Interviewer: The target is an HTH hxlR-type domain-containing protein: MDHQRGFQQGEHQGECKAELALKVIQGRWSVLILRELVDGIQRFSDLQRALEGVSQKVLTAQLRDLEADGVVHRTIHPEVPPRVDYALTDLGIELLPVLDGLHAWGERQADFNAASR

The starting minibinder is: MAGIEEGSPEFEAELARLIAEFRRKARRIKRSLYRAFRRYMRAQGASDEQVEEEFRFLFSVIEESIPESARRRLRRRVREANQ

Predicted starting complex, target first:
């Protein structure tokens, strides 16, 4: 059985990354958050200000999901009050062009679906 | 990267190298991305012909997005080197 797919022995991280990309795009704000982080580290308040219309509750939940997925890294600096910074992980940087394409494709599908109704 | 100016031949050469790198990474996951996309589309009732047509569009957009992403990354590197 070893001749068919030698990399099936736990080397399928590329497939997990592709499915992760599709999962991430399902969050309304996920791609926009990642695009804001491309230029560097951002504080929570900077992200909220840049993402017009996002509530604090929604942004917090989206950032938690992205952190759990390994796409974003959160750093808490011991200040008073504590400063919380977000940055792309190496995985997040690797996924960004794919997520941009999926976002553009999704916009096309939304326009088509609206027109068919 | 210190001393490389946007618009210079050196900048454009490095940009071309970075674009090629991003494209290689995208192609490495292309098959896995297709499988995940097909699973999603088939759950929506799409035929295999529809899946292939939509994936061709999706991947063309991914490839079209790469030069801008690479340019933004290179601009960041140049800015940091000039600090």
């Amino acid at each position: 059985m070893d001749h068919q797919r030698g990399f099936q022995q736990g080397e399928h991280q590329g497939e997990c990354k592709a499915e992760l990309a599709l999962k991430v795009i399902q969050g309304r704000w996920s791609v926009l958050i990642l695009r804001e982080l491309v230029d560097g580290i951002q504080r929570f308040s900077d992200l909220q200000r840049a993402l017009e219309g996002v509530s604090q509750k929604v942004l917090t939940a989206q950032l938690r999901d992205l952190e759990a997925d390994g796409v974003v890294h959160r750093t808490i600096h011991p200040e008073v009050p504590p400063r919380v910074d977000y940055a792309l992980t190496d995985l997040g940087i690797e996924l960004l062009p794919v997520l941009d394409g999926l976002h553009a494709w999704g916009e096309r599908q939304a326009d088509f679906n609206a027109a068919s109704r | 990267m210190a001393g490389i100016e946007e618009g210079s031949p050196e900048f454009e050469a490095e940009l071309a190298r970075l674009i090629a790198e991003f494209r290689r990474k995208a192609r490495r996951i292309k098959r896995s991305l297709y499988r995940a996309f097909r699973r999603y589309m088939r759950a929506q009732g799409a035929s295999d012909e529809q899946v292939e047509e939509e994936f061709r569009f999706l991947f063309s957009v991914i490839e079209e997005s790469i030069p801008e992403s690479a340019r933004r990354r290179l601009r960041r590197r140049v800015r940091e080197a000039n600090q």

Where do they meet?

Designer: The binder's two helices lie against a mostly helical target surface, including A18 and the stretch from P97 to R108, and reach the target's loop at D39. All structures and outcomes here are computed predictions, with no assay behind them. Each variant alters the incumbent, the best binder so far, and is compared with it.

Interviewer: What do I4M, F22L and L58M do?

Designer: The modelled interaction gets weaker, so the starting design stays. Binder position 22, in the first helix, loses target P97, which may explain the decline. Methionine 58, in the second helix, keeps leucine's packing on target L102 and W105, while loop position 4 makes no lasting contact.

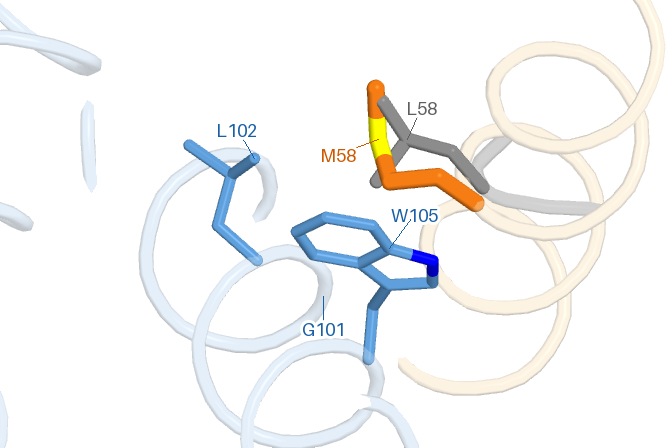
L58M beside target G101, L102 and W105, with the old side chain gray, the new one orange and target residues blue. These views use one predicted model apiece and draw its polar contacts as dashes; the text follows the consensus of the predictions, so the two can differ.

Interviewer: And S69A, R73L and R76K?

Designer: They make the modelled interaction much stronger, and this variant becomes the incumbent. Along the second helix, positions 69 and 73 previously only graze the target; now alanine rests on its P97, and leucine on its D90 and I93. Position 76 trades target V38 and D39 for I93 and a salt bridge with D90. Nonpolar packing beside a charge pair plausibly helps, though no substitution can be credited alone.

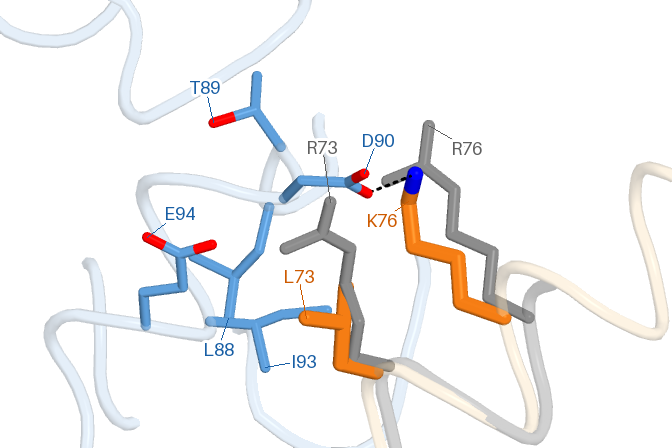
R76K and R73L near target D90 and I93, with the old binder laid onto the new pose.

Interviewer: What about R31E, F37V and S65V?

Designer: The modelled interaction is essentially unchanged, and the incumbent stays. Binder position 31 has no stable contact, and valine 37 still meets target W105. Valine 65 keeps target P97 but lacks serine's hydroxyl for hydrogen bonding to D100.

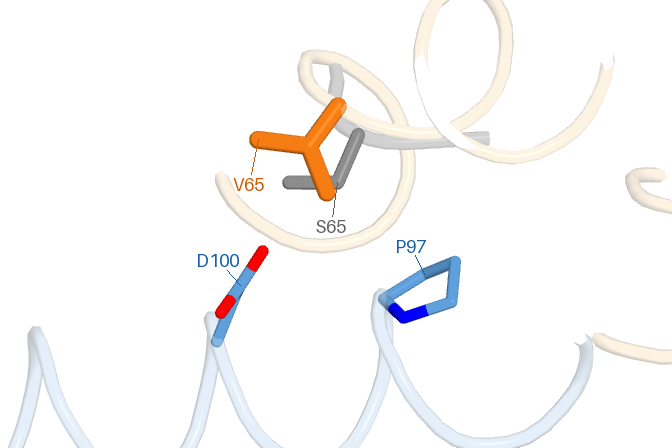
S65V beside target P97 and D100.

Interviewer: How do K25Y, S32I and A69W fare?

Designer: The modelled interaction becomes far weaker. Tyrosine 25 forfeits a salt bridge with target E94, while isoleucine 32 adds target G14. Tryptophan 69 reaches beyond target P97 to R35, V38, L96 and D100, but the binder shifts and its S65 loses its contacts. The ring may be too bulky for the earlier fit.

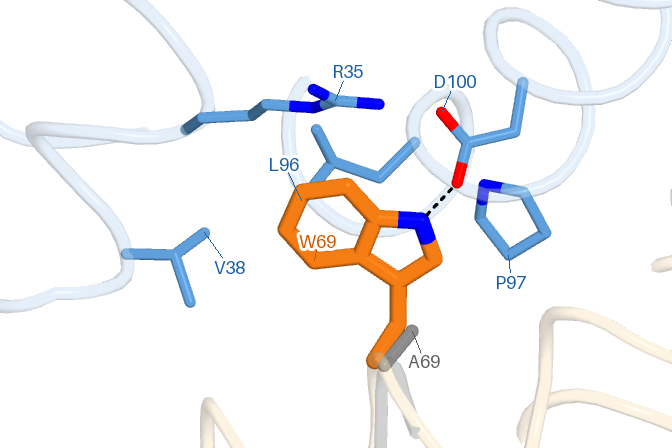
A69W among target V38, L96, P97 and D100, with the old binder laid onto the new pose.

Interviewer: What happens with S32D, L58M and V61G?

Designer: The modelled interaction gets stronger, and all three carry forward in the incumbent. Aspartate 32 leaves target E15, and methionine 58 covers target G101, L102 and W105 as leucine does. Glycine 61 merely brushes target G101, giving up valine's packing there and on D100 and A104. Meanwhile, binder E53 gains a salt bridge with target R108. Removing bulk may let the helices settle together, but that effect isn't isolated.

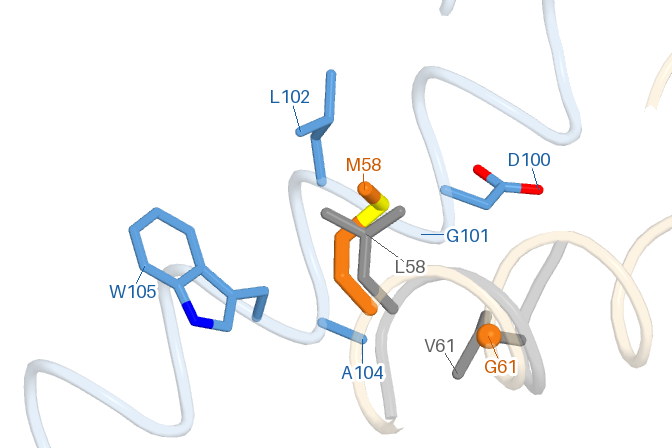
L58M and V61G opposite target G101, L102, A104 and W105.

Interviewer: And F22Y, M41V and E54I?

Designer: A far weaker modelled interaction results, with no reliable placement of the binder. In the incumbent, F22 lies on target E94 and P97, and M41 on target W105. Binder E54 hydrogen bonds to target W105 and Q109 and pairs with R108. Isoleucine cannot make those polar contacts, a likely cost.

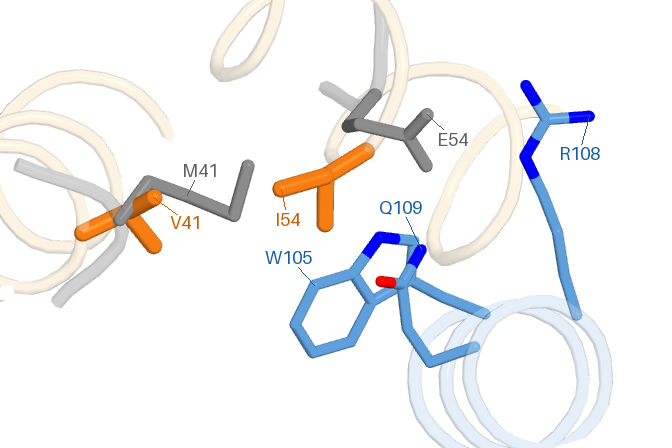
E54I and M41V near target W105, R108 and Q109, with the variant laid onto the earlier pose.

Interviewer: What about A13R, F22L and E68R?

Designer: The modelled interaction holds about level, so they aren't kept. Binder position 13 stays out of contact. Leucine 22 retains target E94 but loses P97, and the previously uninvolved position 68 gains a salt bridge with target D100. Gain and loss may cancel.

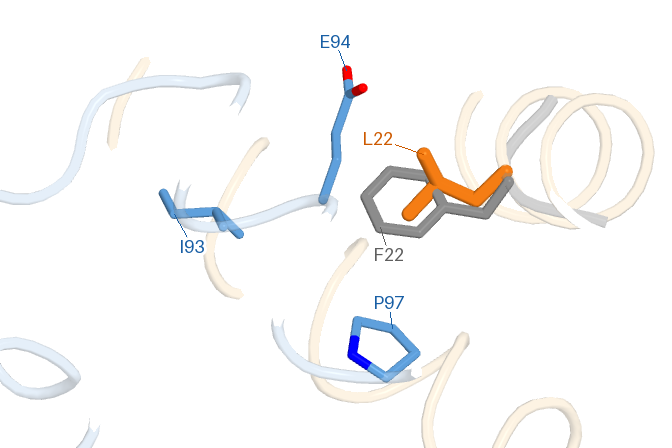
F22L beside target I93, E94 and P97.

Interviewer: Suppose F22L comes with Q50R and E54D?

Designer: There is little change in the modelled interaction, and the incumbent stands. Leucine again misses target P97, and arginine 50 only skims target Q109. Aspartate 54 loses Q109 but preserves the bonds to target W105 and R108, suggesting that a shorter acid can serve.

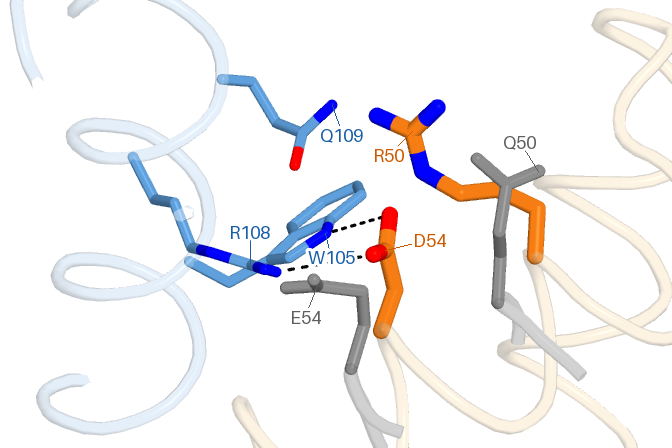
E54D and Q50R near target W105, R108 and Q109.

Interviewer: What do I29T, E54I and F57Y give?

Designer: A much weaker modelled interaction. Threonine 29 keeps target A18 but loses K17. Binder positions 54 and 57 retain only target W105, and both, along with binder E53, let go of target R108. That arginine seems to need an acidic partner.

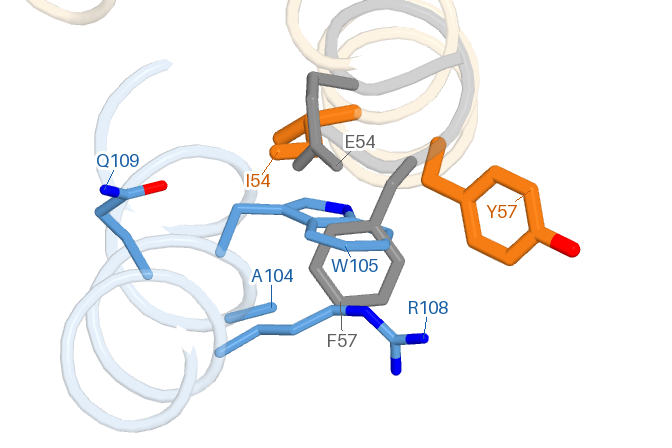
E54I and F57Y beside target A104, W105 and R108.

Interviewer: And M58L, I62S and A69I?

Designer: The modelled interaction weakens sharply, leaving the pose uncertain. The incumbent's I62 covers target P97 and V98, a nonpolar patch that small, polar serine probably suits poorly. The substitutions at 58, facing target W105, and 69, facing P97, could also contribute.

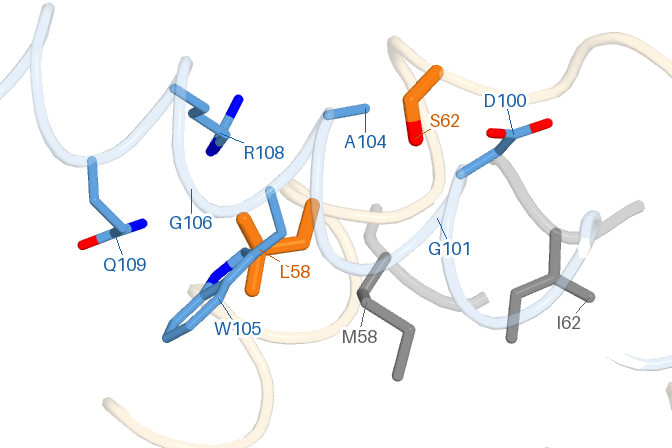
M58L and I62S near target G101, A104 and W105, with the variant laid onto the earlier pose.

Interviewer: What if E53A accompanies M58L and I62S?

Designer: Again the modelled interaction is far weaker, without a dependable pose. Alanine cannot keep position 53's salt bridge to target R108. Binder A69 is intact here, so suspicion falls on the shared pair, especially serine 62, since earlier incumbents accommodate leucine 58.

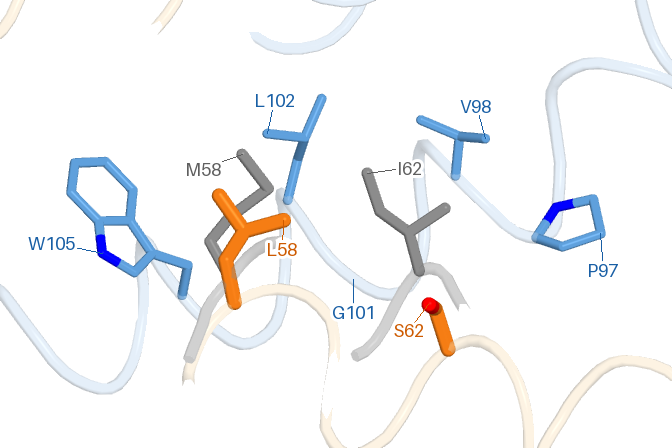
M58L and I62S beside target P97, V98, L102 and W105.

Interviewer: How about L33V, I62Q and R72V?

Designer: That variant weakens the modelled interaction. Valine 33 still meets target A18, but glutamine 62 holds target P97 without V98. Valine 72 packs against target V38 and I93, sacrificing arginine's hydrogen bond to the V38 backbone and salt bridge with D39. Either position's losses could matter.

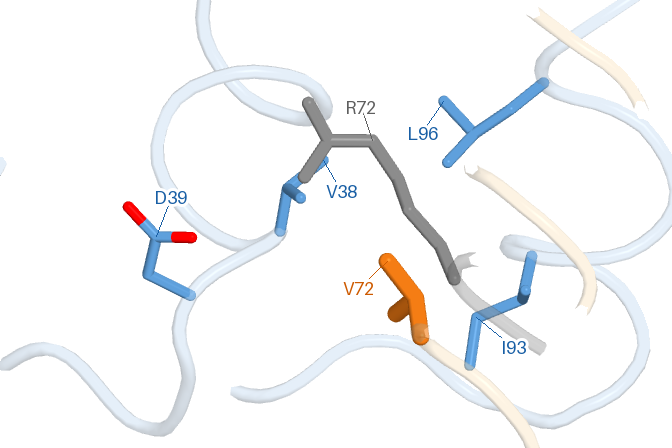
R72V near target V38, D39 and I93.

Interviewer: And F37Y, I62M and I66L?

Designer: The modelled interaction gets much weaker. Tyrosine 37 swaps packing on target W105 for a hydrogen bond to it and contact with L102. Positions 62 and 66 keep their partners around target P97, although binder F22 loses P97 and binder M58 loses W105. These modest changes don't fully explain so large a decline.

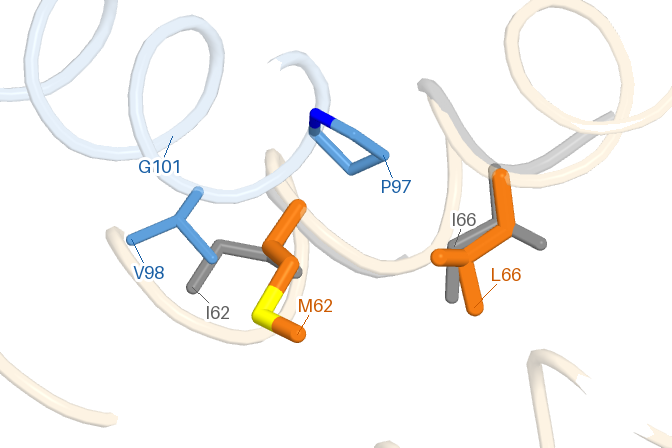
I62M and I66L beside target P97, V98 and G101.

Interviewer: What comes of D32R, G61V and K76R?

Designer: They leave the modelled interaction weaker. Position 32 remains marginal, and valine 61 regains target D100, G101 and A104. Arginine 76 keeps the bridge to target D90 but exchanges I93 for a hydrogen bond to the L88 backbone. Binder F22 also loses target P97, so the added packing may come at the expense of overall fit.

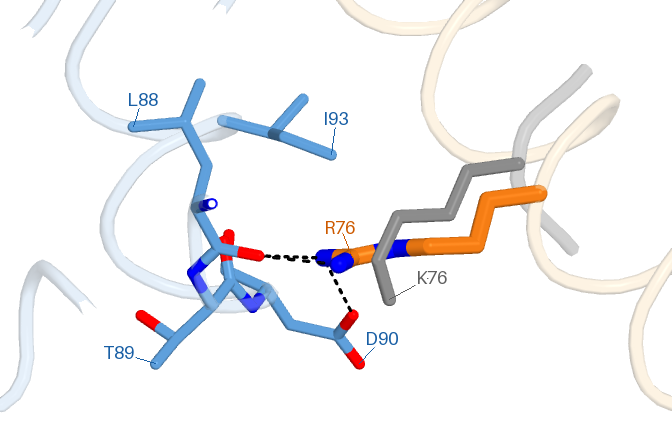
K76R near target L88, D90 and I93.

Interviewer: What about E53D, I66A and R77N?

Designer: The modelled interaction is much weaker, and no trustworthy pose emerges. Alanine shrinks the side chain lying on target P97, asparagine removes a charge paired with target D90, and aspartate shortens the reach toward target R108. Any of these might be responsible.

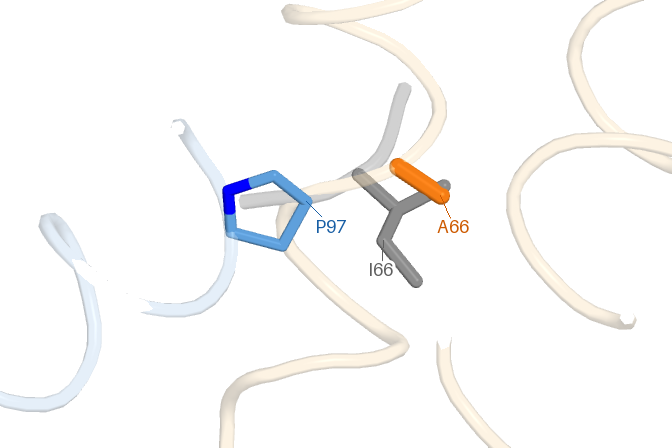
I66A beside target P97.

Interviewer: And M58I, A69G and K76L?

Designer: These greatly weaken the modelled interaction, and the binder's placement is unresolved. Isoleucine puts a branched side chain opposite target G101, glycine removes the methyl on target P97 and may loosen the helix, and leucine cannot form the salt bridge with target D90.

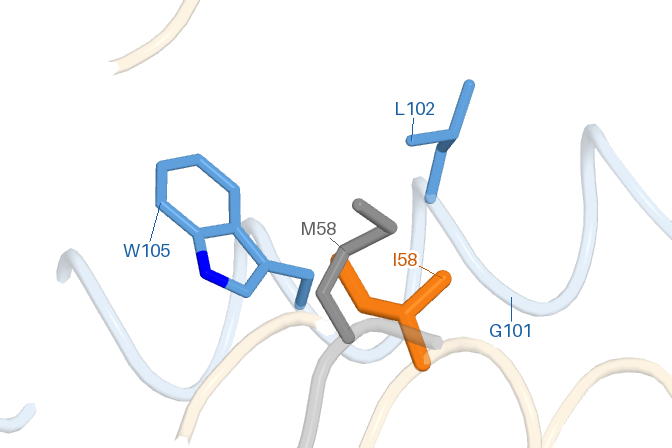
M58I near target G101, L102 and W105.

Interviewer: How do M58L and I62S fare with L73V?

Designer: The modelled interaction comes out far weaker, with no settled pose. Valine may reach target D90 and I93 less well than leucine 73, but the recurring pair is the common suspect. Its two substitutions aren't separated here.

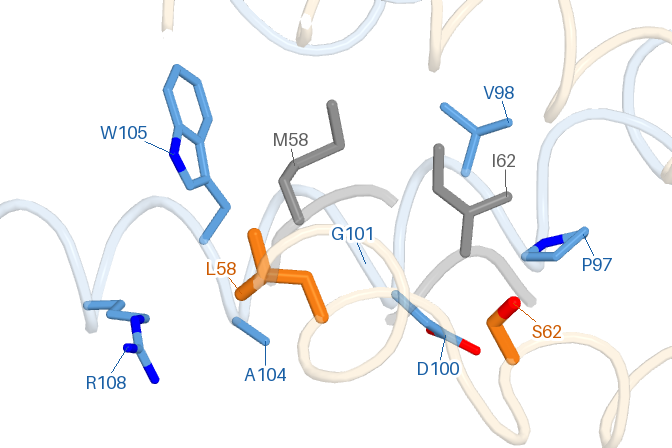
M58L and I62S near target P97, V98, G101 and W105.

Interviewer: What do F22K, L33A and L73F do?

Designer: They yield a much weaker modelled interaction and no credible pose. Lysine replaces the ring on target E94 and P97, alanine offers less to target A18, and phenylalanine may crowd target D90 and I93. Their individual costs are unknown.

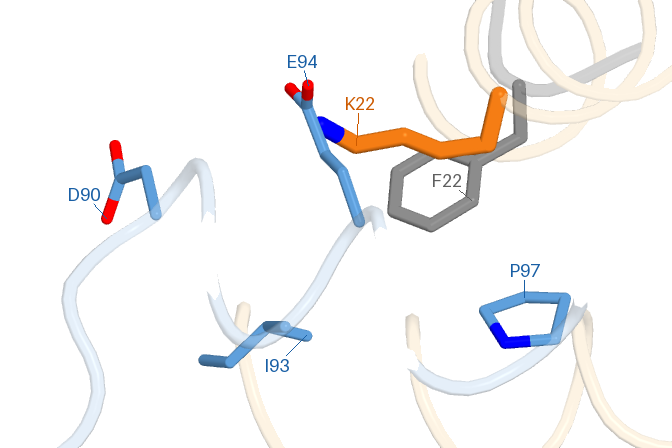
F22K near target E94 and P97, with the variant laid onto the earlier pose.

Interviewer: And Y40R, F57V and K76L?

Designer: The modelled interaction gets far weaker, and the binder moves. Arginine 40 leaves target W105 for L22 and a salt bridge with E19. Valine 57 loses target A104 and R108 and scarcely reaches W105, which binder M41 also loses. Leucine 76 abandons target D90 and I93 for V38. Both ends of the interface appear to suffer.

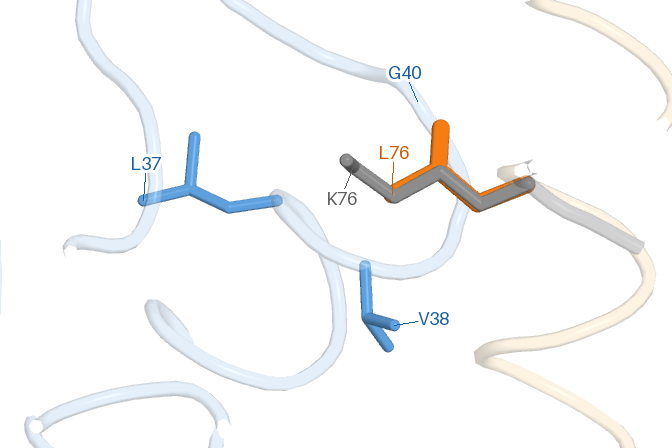
K76L near target L37, V38 and G40, with the old binder laid onto the new pose.

Interviewer: Which design is best overall?

Designer: The one carrying S32D, L58M, V61G, S69A, R73L and R76K, whose modelled interaction is far stronger than the start's and whose interface is confidently predicted: MAGIEEGSPEFEAELARLIAEFRRKARRIKRDLYRAFRRYMRAQGASDEQVEEEFRFMFSGIEESIPEAARRLLRKRVREANQ

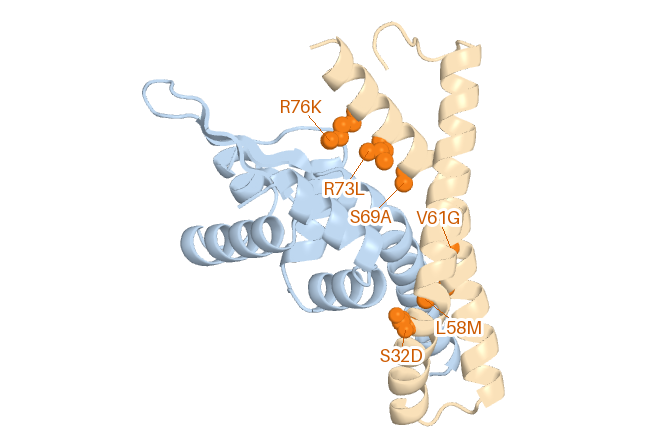
The final complex, with the target pale blue, the binder pale orange and side chains that differ from the start as orange spheres.

Interviewer: What does this target want from a binder?

Designer: The predictions favor a nonpolar core: binder I62, I66 and a small A69 around target P97, L73 on target I93, and binder Y40, M41, F57 and M58 around target W105, probably with little bulk at 61. They favor matching charges at the ends: acids at binder 53 and 54 for target R108, binder K76 and R77 for target D90, and binder R72 for target D39.

Because the substitutions come in groups, each preference is an inference. Still, the predictions argue against polar residues at binder 62, large ones at 69, stripping the charge from 54 or 76, and thinning the cover on target W105.